The target is phosphoribosylglycinamide formyltransferase from Bacteroidota.

Target sequence: MPNRSVQSSESGVQSQNPTEPTIHNSSKESWRTQLTTNIAIFASGAGSNAQKIIDHFRNSTLARIALIVCNKKKAGVLEIAEKEQIPALVIEKEKFFLGDGYLNDLIEKKIDFIVLAGFLWKIPGSLLKAFPKRIINIHPALLPKYGGQGMYGDRVHESVLTANEKESGITIHYVDEHYDHGDIILQIKCPILEGDTPEILARRIHALEHANYPVIIEELVKQLVK

Starting binder sequence: MMTFEEFFEKIKFMKKEFERARKEEGISSESFLDLYGFVNDSFELLLEAREDLKNNPKLYEKVARKIFRRIDKLEDNNEDYDLSGIDAF

Modelled complex:
Amino acid sequence: MPNRSVQSSESGVQSQNPTEPTIHNSSKESWRTQLTTNIAIFASGAGSNAQKIIDHFRNSTLARIALIVCNKKKAGVLEIAEKEQIPALVIEKEKFFLGDGYLNDLIEKKIDFIVLAGFLWKIPGSLLKAFPKRIINIHPALLPKYGGQGMYGDRVHESVLTANEKESGITIHYVDEHYDHGDIILQIKCPILEGDTPEILARRIHALEHANYPVIIEELVKQLVK
Amino acid sequence: MMTFEEFFEKIKFMKKEFERARKEEGISSESFLDLYGFVNDSFELLLEAREDLKNNPKLYEKVARKIFRRIDKLEDNNEDYDLSGIDAF
């Protein structure tokens, strides 16, 4: 029995390249960089939630929006990413569902936390495994009702109104392959009013999302730092 | 990696959503019909070859990658419609 076969593989390329060593140690900047959480926002559409999240963290030392991930080449969130000078990654079905789920791309960007904000694709197991309790979603209904495949956008509001519900709301939750609902972080209710259309209800729900999602993200990031 | 059953259910869902869009929204452009036709053909292929694909992971992966590559390409050519909902989960 080789009780151990210790193999230290030395990629022993000593660099002859001139480098600008970062010898100065601005300890405050280095300390803050080590504690700053890198957030990736996944989105499929206009990105109104993404914009509010970007605005919230613009001057934060706690977290930064390091990457926008989008599955649609012409989505408005990509215009937001360009305007805000945030790197964007446009993903395709083959690599997302049948490859590594862009895990290596996320690792290269040093992503610590994933925020789904109007992202319409199911998160693959590779990402769930790599980011345990580090992926959250916001859904424009009071889960467990009005969730699941096909429940997106105005369809949610149409279904809620058709069922004559007296209230709707938002649900912020962890994304986990092992749970029917995912662990709920927060639900906030709003009334359904006489004469509501799907468009009117959607506006009310968007106001709740914009007011609450950035705050909840910040609270969760604070928990990651110690 | 998505299993055969997960992939099959995804294609089935896309087929149902394309059928709904055609019937309820009246969508009939050439690019939409090309995409819908390919998804239909893919569903029929998966249904017919179900046992062979479940029992041969290498063949499954090869077929699934070709199907998704073609769907991605056909979606790129479809500038007339917002297809976001068809991909929704």
């Amino acid at each position: 029995m080789p009780n151990r076969s210790v193999q230290s593989s030395e990629s022993g390329v000593q660099s002859q390249n001139p480098t600008e060593p970062t010898i100065h140690n601005s300890s405050k900047e280095s300390w803050r960089t080590q504690l700053t959480t890198n957030i990736a926002i996944f989105a499929s559409g206009a990105g109104s939630n993404a914009q509010k999240i970007i605005d919230h963290f613009r001057n934060s030392t706690l977290a930064r929006i390091a990457l926008i991930v989008c599955n649609k080449k012409k989505a408005g969130v990509l215009e937001i990413a360009e305007k805000e000078q945030i790197p964007a990654l446009v993903i395709e079905k083959e690599k997302f569902f049948l490859g590594d789920g862009y895990l290596n791309d996320l690792i290269e960007k040093k992503i610590d936390f994933i925020v789904l904000a109007g992202f319409l694709w199911k998160i693959p197991g590779s990402l769930l495994k790599a980011f345990p309790k580090r992926i959250i979603n916001i859904h424009p209904a009071l889960l467990p009702k009005y969730g699941g495949q096909g429940m997106y956008g105005d369809r949610v509001h149409e279904s809620v109104l058709t069922a004559n519900e007296k209230e709707s709301g938002i649900t912020i939750h962890y994304v986990d392959e092992h749970y029917d609902h995912g662990d709920i972080i927060l639900q906030i209710k709003c009334p359904i009013l006489e004469g509501d259309t799907p468009e009117i209800l959607a506006r009310r729900i968007h106001a709740l999302e914009h007011a609450n999602y950035p705050v909840i993200i910040e609270e969760l990031v604070k928990q990651l730092v110690k | 990696m998505m299993t055969f059953e997960e992939f099959f259910e995804k294609i089935k869902f896309m087929k149902k959503e394309f059928e709904r869009a055609r019937k309820e929204e009246g969508i009939s452009s050439e690019s939409f019909l090309d995409l819908y036709g390919f998804v239909n053909d893919s569903f029929e292929l998966l249904l017919e070859a179900r046992e062979d694909l479940k029992n041969n992971p290498k063949l499954y992966e090869k077929v699934a990658r070709k199907i998704f590559r073609r769907i991605d390409k056909l979606e790129d050519n479809n500038e007339d419609y917002d297809l976001s909902g068809i991909d929704a989960f």

All structures and effects described here are predictions from a structural model, plausible but not checked by experiment.

## Design 1: Y60F and D72P

With Y60F and D72P, both in binder helix 3, the modelled interface deteriorates sharply. Tyr60 only grazes the target's Leu98, whereas Asp72 holds target Lys93 through a salt bridge and a hydrogen bond to its backbone. The mutant cannot be placed reliably, so its contacts are unknown. Proline removes the charge and tends to break helices, making it the likelier culprit, though the mutations are not separated.

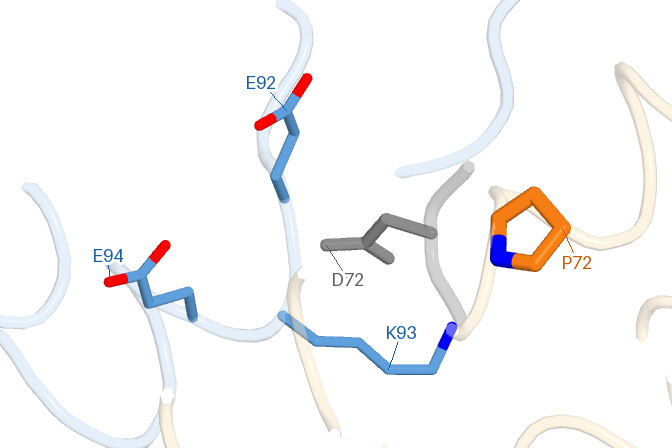
D72P, laid onto the earlier design's pose near target Glu92, Lys93 and Glu94, with the old side chain gray, the new one orange and target residues blue. The close-ups each come from a single predicted structure, whose polar contacts are dashed; the description keeps to bonds found in a majority of the models.

## Design 2: K10M and A21L

The modelled interface improves when helix 1 receives K10M and A21L. Lys10 has no lasting target contact, but Met10 lies against the target's Lys93 and Phe97. Position 21 makes no stable contact either way. A flexible, nonpolar side chain plausibly suits the aromatic ring and the lysine's hydrocarbon stem, although Leu21 could contribute indirectly. Both mutations carry forward in the current lead.

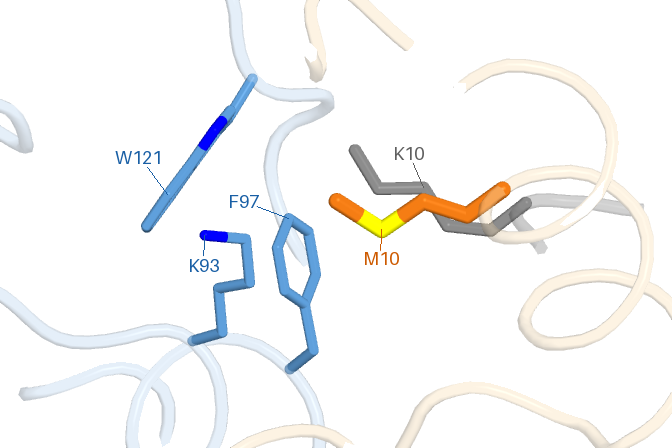
K10M with target Lys93, Phe97 and Trp121.

## Design 3: E75M

E75M, in helix 3, makes the modelled interface deteriorate. Glu75 forms a salt bridge with target Lys93, while methionine merely brushes Lys72 and Lys93. Beside these positive charges, a carboxylate seems more useful than nonpolar bulk.

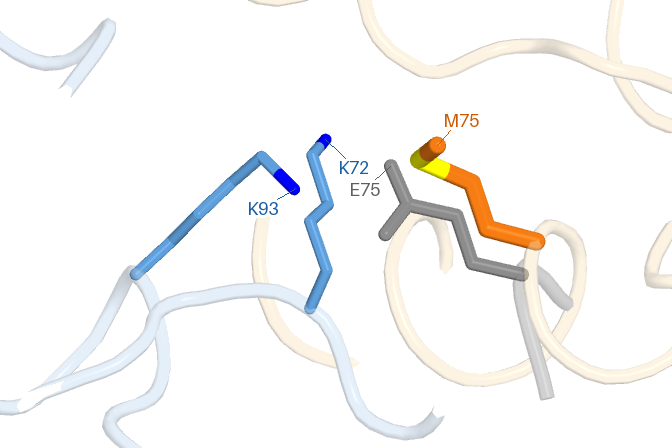
E75M with target Lys72 and Lys93.

## Design 4: F68W and D87T

Combining F68W with D87T causes a large deterioration of the modelled interface. The binder's Phe68 rests against Lys93, Glu94, Phe97 and Leu98 on a target helix. Asp87, in the binder's tail, pairs with target Lys72 and Lys93 and hydrogen-bonds to Trp121. No dependable binding arrangement emerges for the mutant. Tryptophan may be too large, threonine cannot form the salt bridges, and either could be responsible.

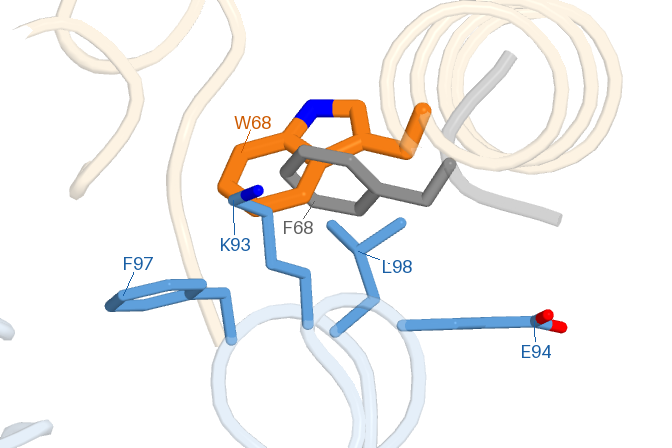
F68W with target Lys93, Glu94, Phe97 and Leu98.

## Design 5: D72Y and D87E

Under D72Y and D87E, the modelled interface deteriorates severely. Tyr72 hydrogen-bonds to the target's Lys73 and Glu92 but gives up the aspartate's hold on Lys93. Glu87 keeps the salt bridges to target Lys72 and Lys93, yet loses contact with Trp121. Short acidic side chains may fit these sites better, though the blame cannot be divided.

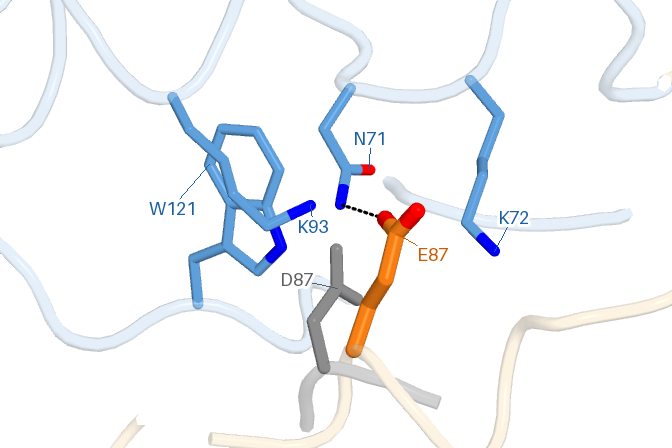
D87E with target Asn71, Lys72, Lys93 and Trp121.

## Design 6: N77E

N77E leaves the modelled interface essentially unchanged. Neither side chain at this helix 3 position engages the target consistently, so the added charge presumably has no partner. The current lead keeps Asn77.

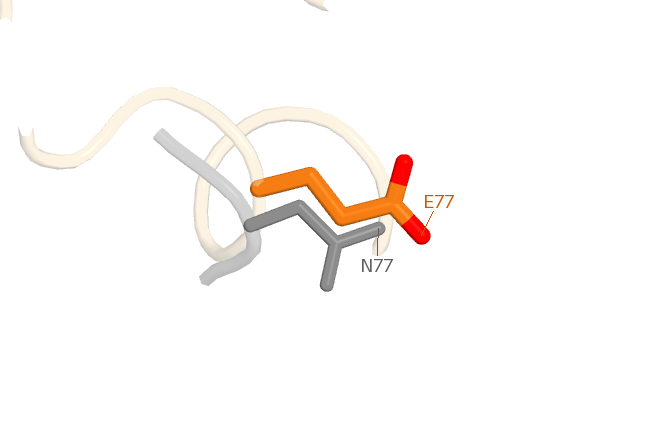
N77E, with no target residue close enough to draw.

## Design 7: A49L

After A49L, the modelled interface holds steady. This helix 2 position has no regular target contact as alanine or leucine. Contacts shift elsewhere, including along the binder's tail, without net benefit, and the mutation is dropped.

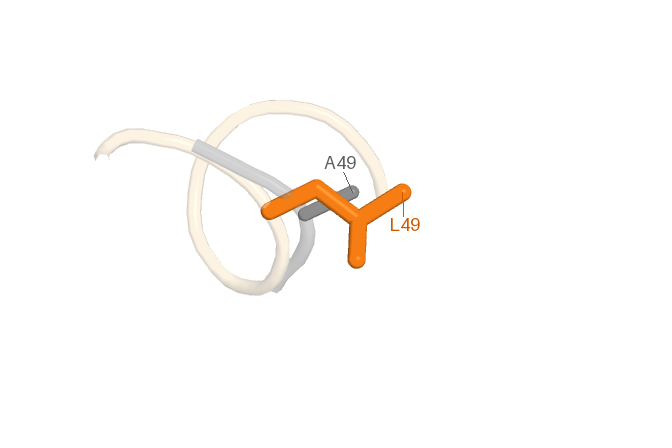
A49L, with no target residue near enough to show.

## Design 8: D76E

D76E makes no appreciable difference to the modelled interface. Asp76, in helix 3, nestles against target Lys73 and forms a salt bridge with it. Glutamate keeps the bridge without the close packing, suggesting that charge matters more than length here. Asp76 stays.

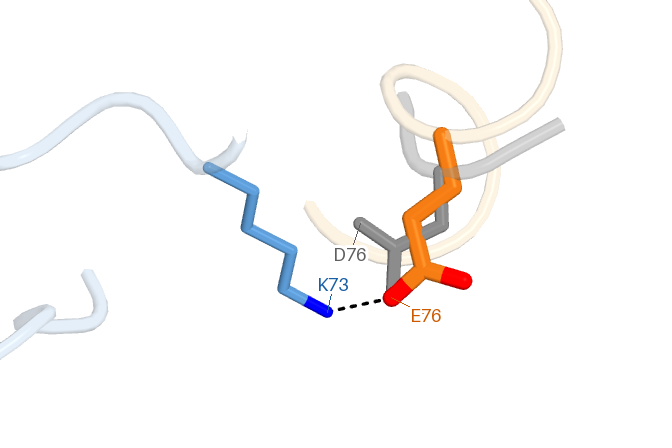
D76E with target Lys73.

## Design 9: F18L and F68L

The modelled interface stays about level with F18L and F68L. Position 18, in helix 1, remains out of regular contact. Leu68 still meets the target's Lys93, Glu94 and Leu98 but no longer reaches Phe97. New contacts, from binder Met14 to target Lys93 and from binder Ala88 to target Gly150, may compensate. Neither mutation is kept.

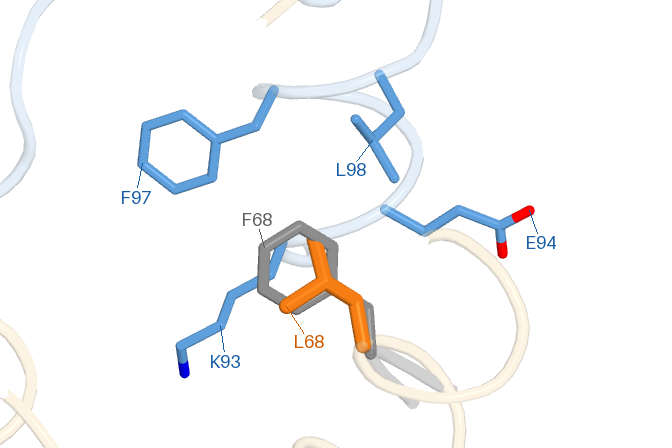
F68L with target Lys93, Glu94, Phe97 and Leu98.

## Design 10: F13N

With F13N in helix 1, the modelled interface is much as before. Phe13 lies against Gln149 and Gly150 in a target loop, while the smaller, polar asparagine retains only Gln149. The ring appears dispensable, but replacing it gains nothing, so it stays.

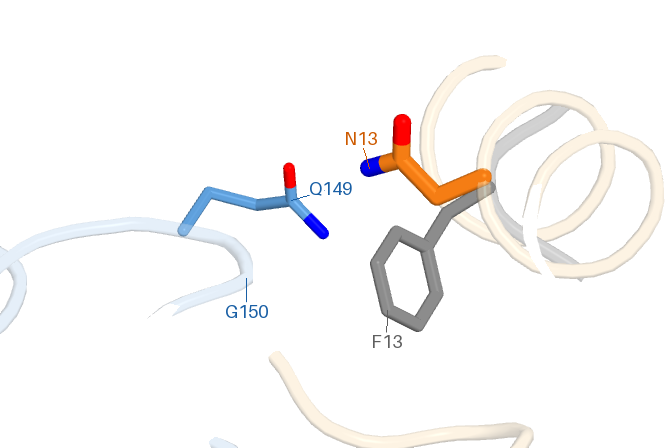
F13N with target Gln149 and Gly150.

## Design 11: M14L and Y60F

Pairing M14L with Y60F makes the modelled interface deteriorate. Position 14 has no persistent target contact before or after, and position 60 loses only a faint touch on target Leu98. These local changes explain little. The effect may be indirect, since the binder's Met2 loses its backbone hydrogen bond to target Phe97 and Met10 leaves target Lys93.

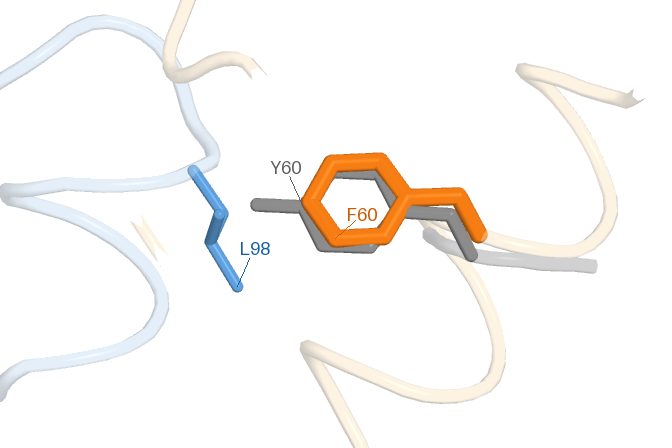
Y60F with target Leu98.

## Design 12: A64F

A64F alone brings a steep deterioration in the modelled interface. Ala64, in helix 3, sits snugly against target Leu98, whereas phenylalanine hardly reaches it despite being larger. The ring probably cannot fit where the methyl group does, and so disturbs the packing around it.

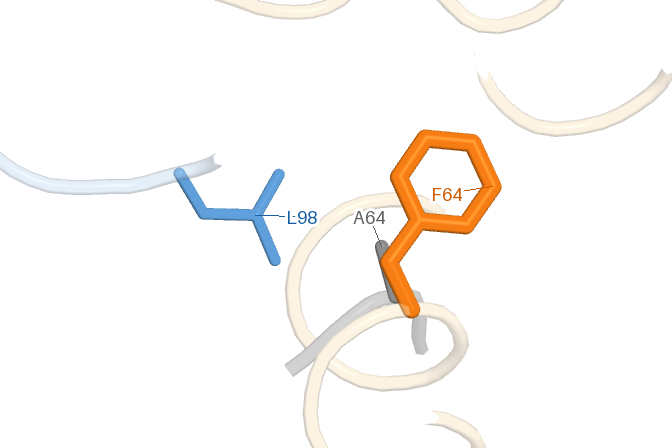
A64F with target Leu98.

## Design 13: E17K and L83Y

When E17K and L83Y go in together, the modelled interface deteriorates. Glu17, in helix 1, forms a salt bridge with target Arg155. Lys17 gains a hydrogen bond to target Tyr152 but puts a positive charge beside that arginine. In the tail, Tyr83 loses the leucine's marginal contact with target Lys72. Charge repulsion is the more obvious explanation, though it is not tested alone.

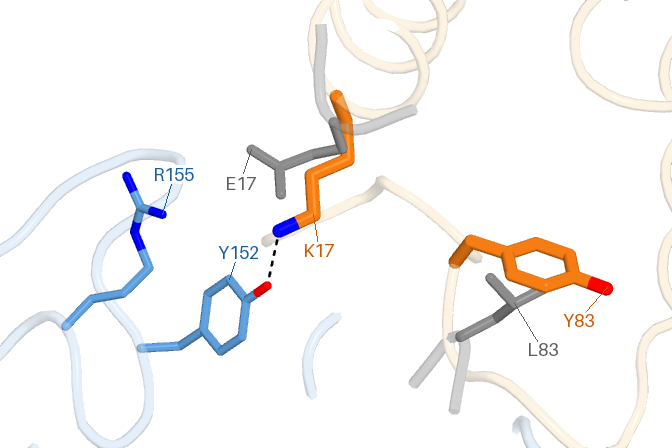
E17K and L83Y with target Tyr152 and Arg155.

## Design 14: E79A

With E79A, just past helix 3, the modelled interface improves. Glu79 pairs with target Lys74 in the starting design but only skims it in the current lead, while alanine settles against it. Elsewhere, binder Met14 replaces Met10 on target Lys93, Asp87 trades Lys93 for contact with Leu120, and Ala88 gains a backbone hydrogen bond to target Gly150. The smaller side chain may let the tail sit better. This design becomes the current lead.

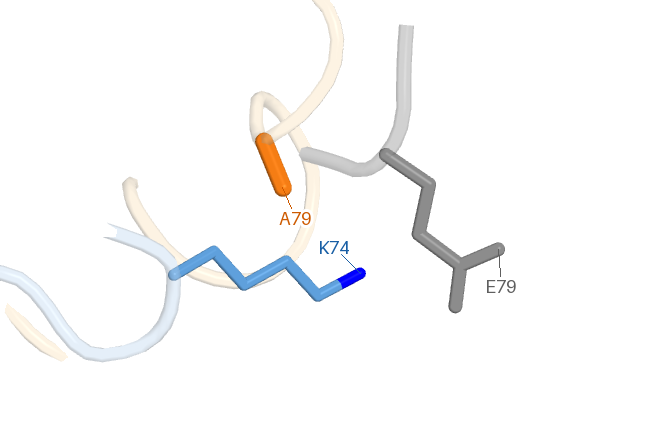
E79A with target Lys74.

## Design 15: F68L

On its own, F68L makes the modelled interface deteriorate. Leucine again misses target Phe97, and this time binder Asp72 also loses its salt bridge to target Lys93. Design 9 tolerated the same mutation alongside F18L and with Glu79 still present, so the cost of losing the ring seems to depend on its surroundings. Phe68 stays.

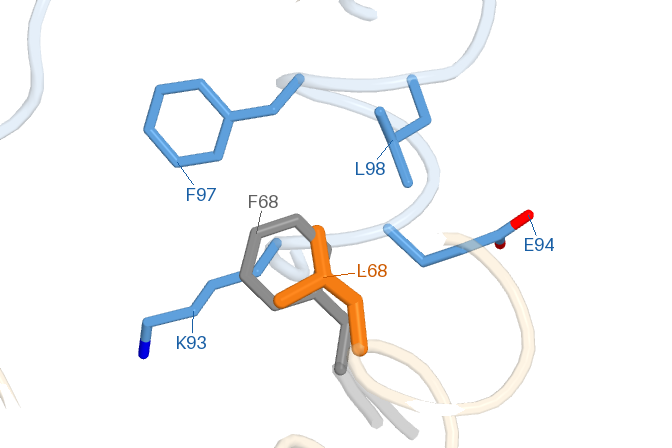
F68L with target Lys93, Glu94, Phe97 and Leu98.

## The final design

Design 14 is the best overall. It carries K10M, A21L and E79A, and its modelled interface is confidently predicted and greatly improved over the start.

Final binder sequence: MMTFEEFFEMIKFMKKEFERLRKEEGISSESFLDLYGFVNDSFELLLEAREDLKNNPKLYEKVARKIFRRIDKLEDNNADYDLSGIDAF

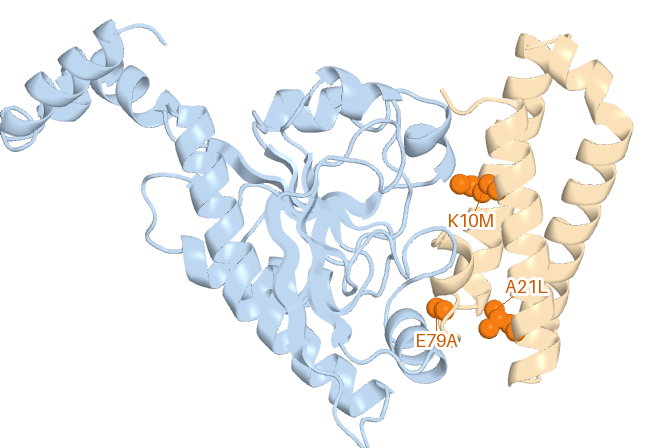
The final complex, with the target pale blue, the binder pale orange and side chains that differ from the start as orange spheres.

## What this target wants

The predictions favor close nonpolar packing on the target's Phe97 and Leu98. The binder supplies it through Met1, Met2, Met10, a small residue at 64 and phenylalanine at 68, which leucine replaces only in some settings.

Around that patch, they favor complementary charges. Binder Asp72 and Glu75 pair with target Lys93, Asp76 (or glutamate) with Lys73, Asp87 with Lys72, and Glu17 with Arg155, while binder Arg65 and Arg69 meet target Glu94. Position 79 is an exception, where alanine does better than glutamate beside target Lys74. The binder's tail adds hydrogen bonds to the target's Trp121, Gly150 and Tyr152.

The clearest things to avoid are a bulky ring at 64 and trading the acid at 75 for methionine. Proline or tyrosine at 72, tryptophan at 68, threonine or glutamate at 87 and lysine at 17 also look unfavorable, though each appears only in a paired mutation.